Reading a nanobody interface through its mutations

The target is a DUF2116 family Zn-ribbon domain-containing protein from the Bacteroidota/Chlorobiota group: MKMKFCLSCNKELVGRSDKKFCDTECRSTYHNTNRPLYEISIQKINSALRKNRSLLAHFCPSGKGTVKKEVLVQLGYRVDLFTHIYPFKTGTYFFCYEYGYLPIKEKGIDKMLIIQKQDYMDKLTYSPWSIKIEK

The starting binder is a nanobody (VHH) of 118 residues: QLQLVESGGGLVQAGGSLRLSCTASGSIALMGWFRQGPGKEREFVASILWSDGVTYYADSVKGRFTISRDNAKNTLYLQMNSLKSEDTAVYYCAALEAPITADSKFHWGKGTRVTVSS

Backbone model:
């Protein structure tokens, strides 16, 4: 009979011939250790986007809300991460899924005007090449 | 006027646990914990939204710290497990008063010191 060893800890396995791990802990350790680096990065970005969405939702209880940027950033909001934008006449809105914000400034204080996505926004299109970039 | 009183800090060995408390005098929309270590800037630790209990954690404490609340006592808790020397800091309770407006700002407690010895 051919001897088999645990893929995680390299201890000899006893039992059925298709066994690959000593226990659930060894199986979990192996898969976590062998996860591709790009997948770890993707999961971190996805988690940050979901957290951003949750924060926006909480400060937007009736579909619209305004809050200081500082408050959200202090809670861990990542302003550099968003799913998409809508460039309107009044300014560019930055969305994390169904909630987004317009950066505004009132009396020298940076604030977020938070809105919930409307159905008509699914039909809006824009070209990144036509968006004006300020220096 | 919203006031916040922290308690529960102290000296603890690495790997140990502590529970922080913060009692608020007023209507709360959101409460959280921040900390400031020696020579460092104040950083976010964890927060909880008062209306629905949704929590948010800094990556450095996720899985080790648990934030919770008691609405009846208007009290916020932070259960800190598996403490490390880098968790040594003054821990501040912070809150946003209800209702949240465009001019809302954090109200801060005076802080409670946590020292984690090796």
């Amino acid at each position: 009979m051919k001897m088999k060893f645990c893929l995680s800890c390299n201890k000899e396995l006893v039992g059925r011939s298709d066994k690959k791990f000593c226990d659930t802990e060894c199986r979990s350790t192996y898969h976590n250790t062998n996860r591709p680096l790009y997948e770890i990065s993707i999961q971190k970005i996805n988690s940050a986007l979901r957290k951003n969405r949750s924060l926006l939702a909480h400060f937007c209880p009736s579909g619209k809300g305004t809050v200081k940027k500082e408050v959200l950033v202090q809670l861990g909001y990542r302003v550099d991460l968003f799913t998409h934008i809508y460039p309107f006449k009044t300014g560019t809105y930055f969305f994390c899924y169904e909630y987004g914000y317009l950066p505004i400034k009132e009396k020298g204080i940076d604030k977020m005007l938070i809105i919930q996505k409307q159905d008509y926004m699914d039909k809006l299109t824009y070209s990144p090449w036509s968006i004006k970039i300020e220096k | 006027q919203l006031q916040l009183v922290e308690s529960g800090g102290g000296l603890v060995q690495a790997g140990g646990s502590l529970r922080l408390s913060c009692t608020a005098s007023g209507s709360i929309a959101l409460m959280g914990w921040f900390r400031q270590g020696p020579g460092k800037e104040r950083e976010f630790v964890a927060s909880i939204l008062w209306s629905d209990g949704v929590t948010y954690y800094a990556d450095s404490v996720k899985g080790r710290f648990t934030i919770s609340r008691d609405n009846a006592k208007n009290t916020l808790y932070l259960q800190m497990n598996s403490l490390k020397s880098e968790d040594t800091a003054v821990y501040y309770c912070a809150a946003l008063e209800a209702p949240i407006t465009a001019d809302s700002k954090f109200h801060w407690g005076k802080g409670t010191r946590v020292t984690v010895s090796s």

The site of interest spans target residues K51, S54, L55, H58, F59, V71, Q74 and L75 in helices, and T66, V67, K68 and K111 in strands. Numbering runs sequentially along each chain and follows no antibody scheme. All structures and binding effects here are computed estimates that experiments would have to confirm.

Each variant mutates the binder and is compared with the current lead, the best design so far. Initially that is the starting nanobody, which has no reliably predicted position on the target, so its contacts cannot be assigned.

1. Problem: L30D replaces a hydrophobic leucine in the binder's first binding loop, CDR1, with a charged aspartate. Would it be expected to raise or lower binding? Solution: Lower it, most likely. The variant's placement is also uncertain, so no contact explains the drop. The starting design remains the current lead.

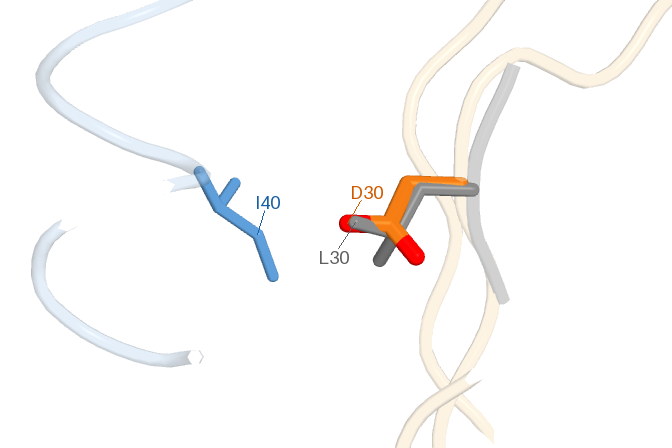
L30D near target I40, with the old binder laid onto the new pose; close-ups show the old side chain in gray, the new one in orange and target residues in blue. Only one of the repeated predictions is pictured each time, with dashes for its possible hydrogen bonds; the description keeps to bonds found in a majority of the models.

2. Problem: A102N exchanges a small alanine in the binder's CDR3 for a larger, polar asparagine. Would this variant bind better or worse than the current lead? Solution: Worse, by prediction, and A102 stays. An amide needs more room than a methyl group, but without a dependable complex the cause remains open.

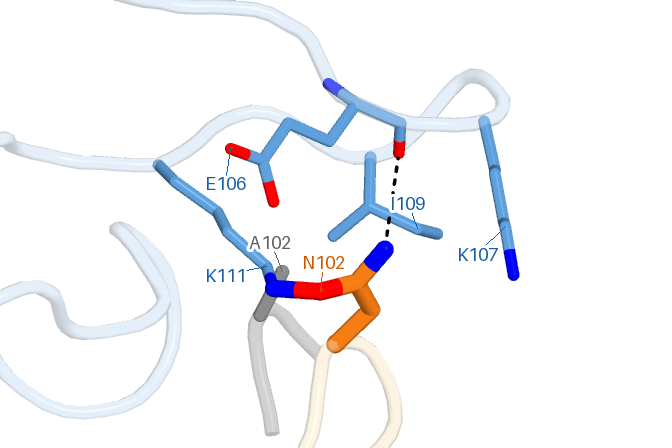
A102N with target E106, K107, I109 and K111, the old binder superposed on the new pose.

3. Problem: D52L trades an acidic side chain in the binder's CDR2 for a similarly shaped hydrophobic one. Can you tell whether it compromises binding? Solution: Yes, predicted binding is compromised. Neither design settles convincingly on the target, leaving the loss unexplained. The lead keeps D52.

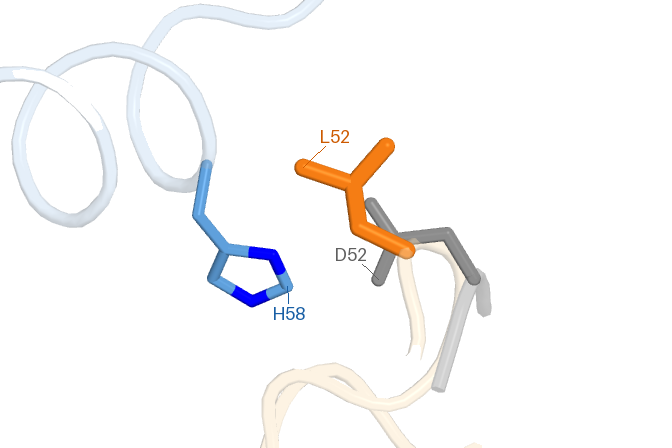
D52L shown with target H58.

4. Problem: D103Q removes a negative charge from the binder's CDR3 while keeping the position polar. Does it compromise recognition of the target? Solution: Yes, modelled recognition suffers, and D103 is retained. An acid may be useful at a site bearing lysines, although this comparison offers no trustworthy contacts to show it.

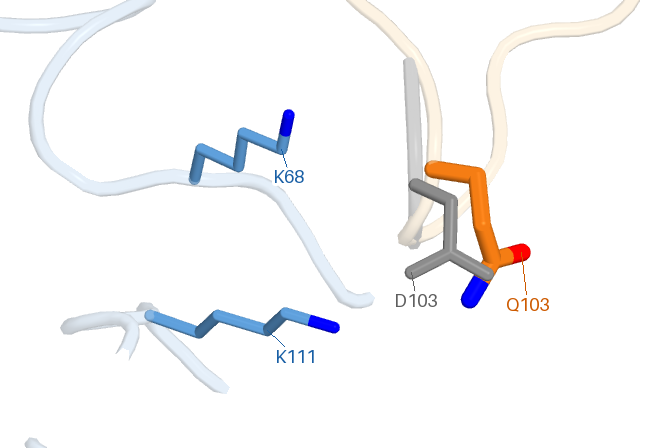
D103Q shown with target K68 and K111.

5. Problem: F106Q replaces an aromatic ring near the end of the binder's CDR3 with a polar amide. What consequence does this have for binding? Solution: Binding is predicted to weaken, so the lead is unchanged. Lost hydrophobic surface is a possible reason, but the variant's position is too uncertain to check.

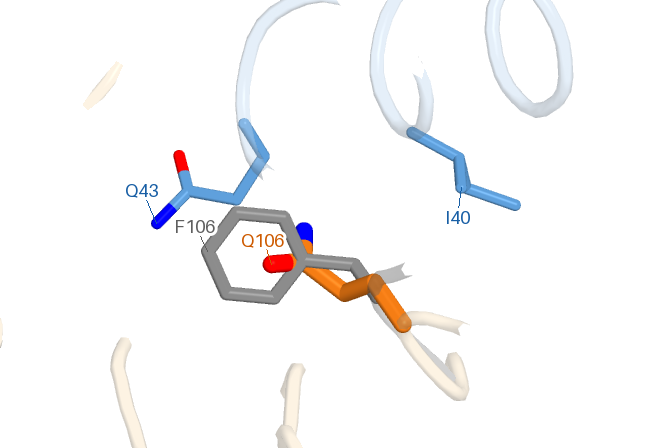
F106Q with target I40 and Q43, the old binder overlaid on the new pose.

6. Problem: F106Y keeps that same ring and adds a hydroxyl. Relative to the current lead, should binding rise or fall? Solution: It is expected to fall, and F106 stays. There is again no reliable complex to inspect. Together with F106Q, the result tentatively suggests that this position dislikes added polarity.

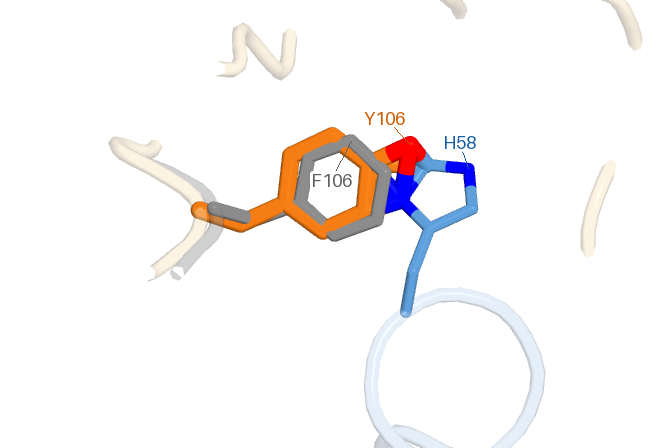
F106Y with target H58, the old binder laid onto the new pose.

7. Problem: L49E puts a charged glutamate in place of a leucine near the start of the binder's CDR2. Would the variant bind better or worse than the current lead? Solution: Worse, according to the prediction, and it is set aside. Its contacts are unresolved, though a charge would be costly if this position needs to be buried.

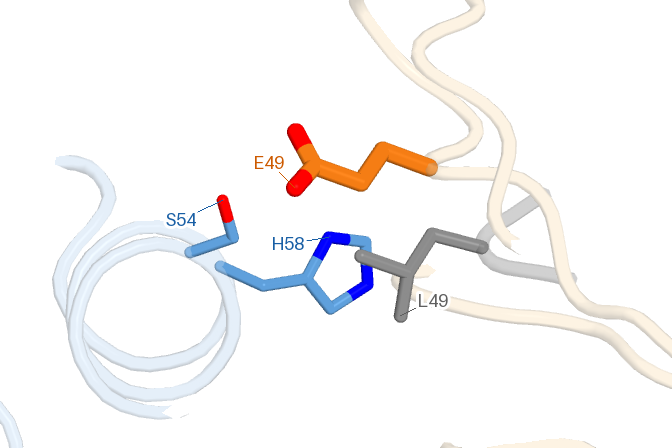
L49E shown with target S54 and H58.

8. Problem: K105R changes a lysine in the binder's CDR3 to arginine, preserving the positive charge. Would you say it compromises binding? Solution: Yes, computed binding is poorer, and the lead stands. Arginine spreads its charge over a bulkier group, but no well-defined complex connects that difference to the result.

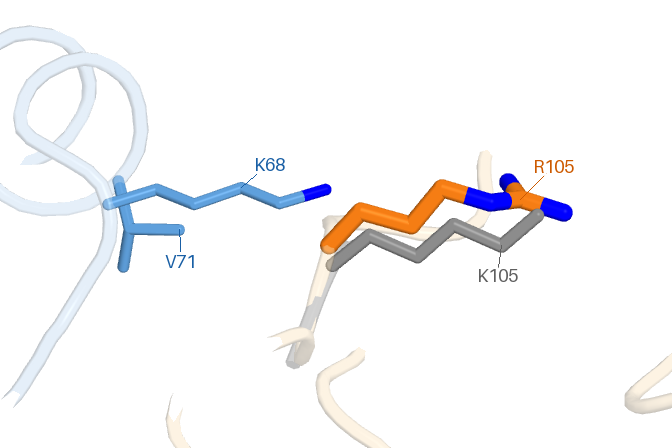
K105R shown with target K68 and V71.

9. Problem: T101Q swaps a short, branched threonine in the binder's CDR3 for a longer, flexible glutamine. Does it impair recognition? Solution: Yes, recognition is predicted to decline, for no reason that contacts can establish. The starting design is still the current lead.

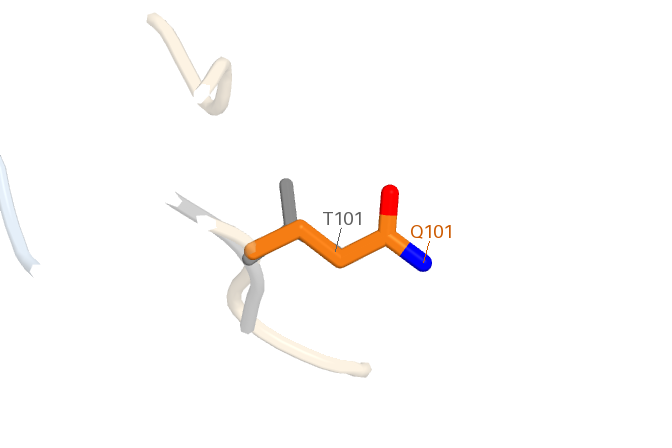
T101Q, with no target residue close enough to be drawn.

10. Problem: K105E reverses the charge of the binder's CDR3 lysine, which has no assignable partner. What does this do to binding? Solution: Predicted binding becomes much stronger. The nanobody now takes a defined position, in which its E105 forms a salt bridge with target K68. A lysine or arginine here probably repels K68, whereas glutamate attracts it. The K105E variant becomes the current lead.

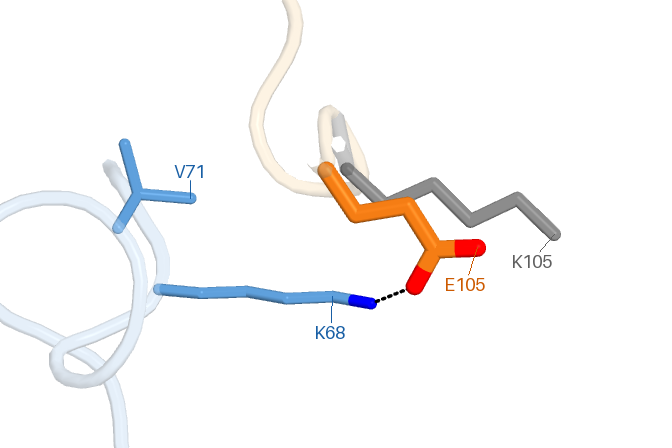
K105E shown with target K68 and V71.

11. Problem: E105Y replaces the binder glutamate that pairs with target K68 by a neutral, aromatic tyrosine. Would it be expected to raise or lower binding? Solution: Lower it, most likely, and by a large margin. The salt bridge disappears, and the tyrosine only grazes target K68 and V71. Avoiding a positive charge therefore seems insufficient, with the negative charge itself contributing. The lead keeps E105.

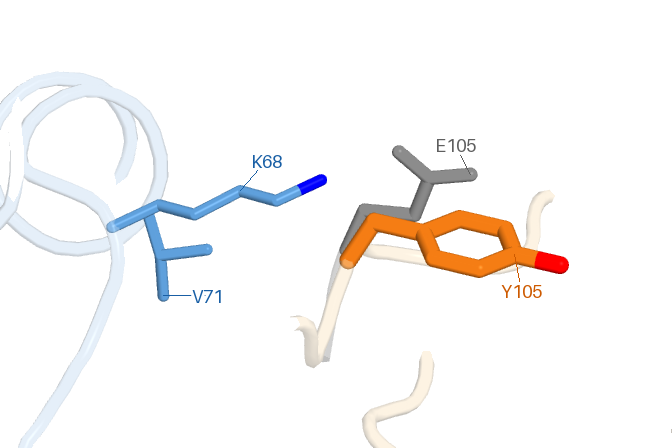
E105Y shown with target K68 and V71.

12. Problem: Binder Y56, just beyond CDR2, rests against target S54 and L55. Would the Y56M variant bind better or worse than the current lead? Solution: Neither; the prediction is about the same. Methionine keeps the contact with target L55 and gives up the one with S54. Its flexible hydrophobic chain apparently substitutes adequately for the ring. With no clear gain, Y56 stays.

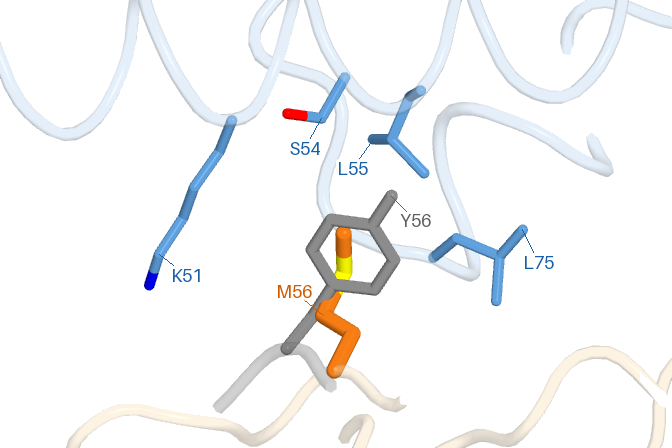
Y56M shown with target K51, S54, L55 and L75.

13. Problem: Binder L49 lies against target H58, and L49F makes it larger and aromatic. Can you tell whether this compromises binding? Solution: It doesn't; predicted binding strengthens. The phenylalanine reaches target L55 and F59 as well as H58. Nearby, binder D52 gains a hydrogen bond to target H58, and binder V54 settles against the same histidine. Binder Y56 loses its contact with target L55 but gains a hydrogen bond to target S54. The ring probably covers this largely nonpolar helix face more fully, which also fits the poor result for glutamate, and the neighboring adjustments may help. The current lead is now L49F/K105E.

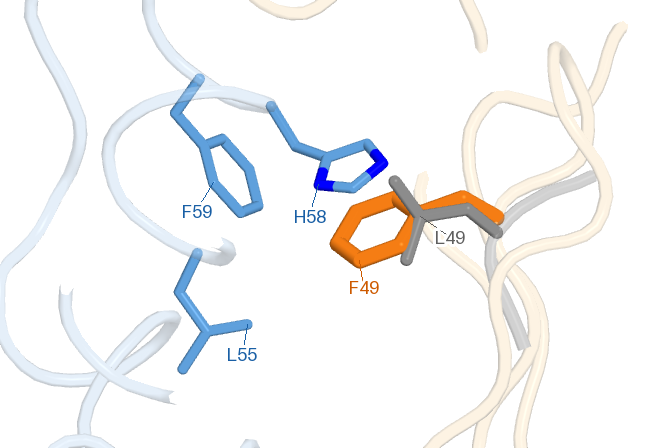
L49F shown with target L55, H58 and F59.

14. Problem: Binder S51, in CDR2, has no consistent contact with the target. Does S51K, which adds length and a positive charge, compromise recognition? Solution: No, modelled recognition is essentially unaffected. The lysine finds no lasting partner either and probably faces solvent, where charge is easily accommodated. The mutation is not carried forward.

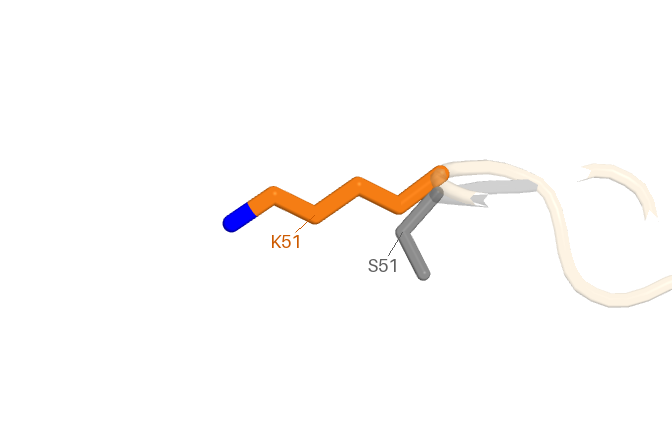
S51K, with no target residue near enough to appear.

15. Problem: Binder F106 sits against target V71, Q74 and L75 in the current lead. What consequence does F106L, a smaller but still hydrophobic replacement, have for binding? Solution: Practically none, by prediction. Leucine retains only the contact with target Q74, while binder D52 gains packing against target H58. Since glutamine and tyrosine fare worse here, nonpolar character may matter more than the ring, although those comparisons use the starting design. The lead keeps F106.

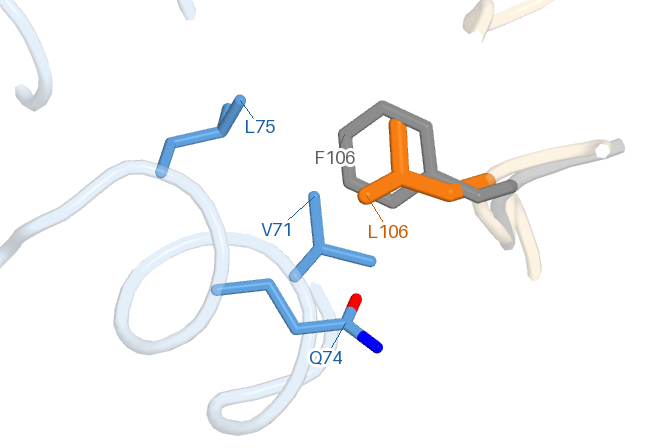
F106L shown with target V71, Q74 and L75.

The best design overall is L49F/K105E, which is predicted to bind far better than the start, with moderate confidence in its modelled interface. Its sequence is: QLQLVESGGGLVQAGGSLRLSCTASGSIALMGWFRQGPGKEREFVASIFWSDGVTYYADSVKGRFTISRDNAKNTLYLQMNSLKSEDTAVYYCAALEAPITADSEFHWGKGTRVTVSS

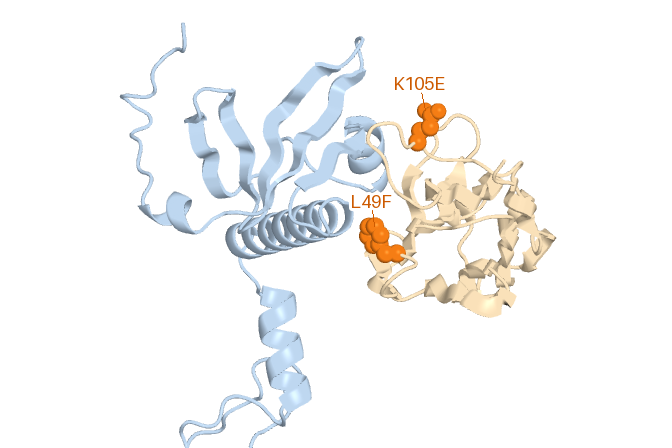
The whole final complex, with the target in pale blue, the binder in pale orange and the L49F/K105E side chains as orange spheres.

What, then, does this target want from a binder? Above all, the predictions favor a negative charge at binder position 105, where glutamate pairs with target K68. Binder D103 makes a similar salt bridge with target K111, while the small binder A102 touches target T66 and forms a backbone hydrogen bond to K111. In hindsight, these contacts may explain why D103Q and A102N fare poorly.

Against target L55, H58 and F59, the predictions favor a large hydrophobic side chain at binder position 49, with phenylalanine the best of those tried. Binder D52 and V54 support it at target H58. Further nonpolar contact comes from binder L96 and I100 on target F59, binder L96 and F106 on target V71, and binder L30, F34, F44 and F106 around target Q74 and L75. Binder F34, F44, V54, L96 and I100 are never varied, so their importance rests on the modelled structure alone.

Binder positions 51, 56 and 106 accept lysine, methionine and leucine, respectively, with little predicted change. The predictions argue against a positive charge or tyrosine at binder position 105. More tentatively, because those comparisons lack a reliable complex, they also disfavor removing the binder's acids at 52 and 103, enlarging 101 or 102 to an amide side chain, and adding charge or polarity at 30, 49 or 106.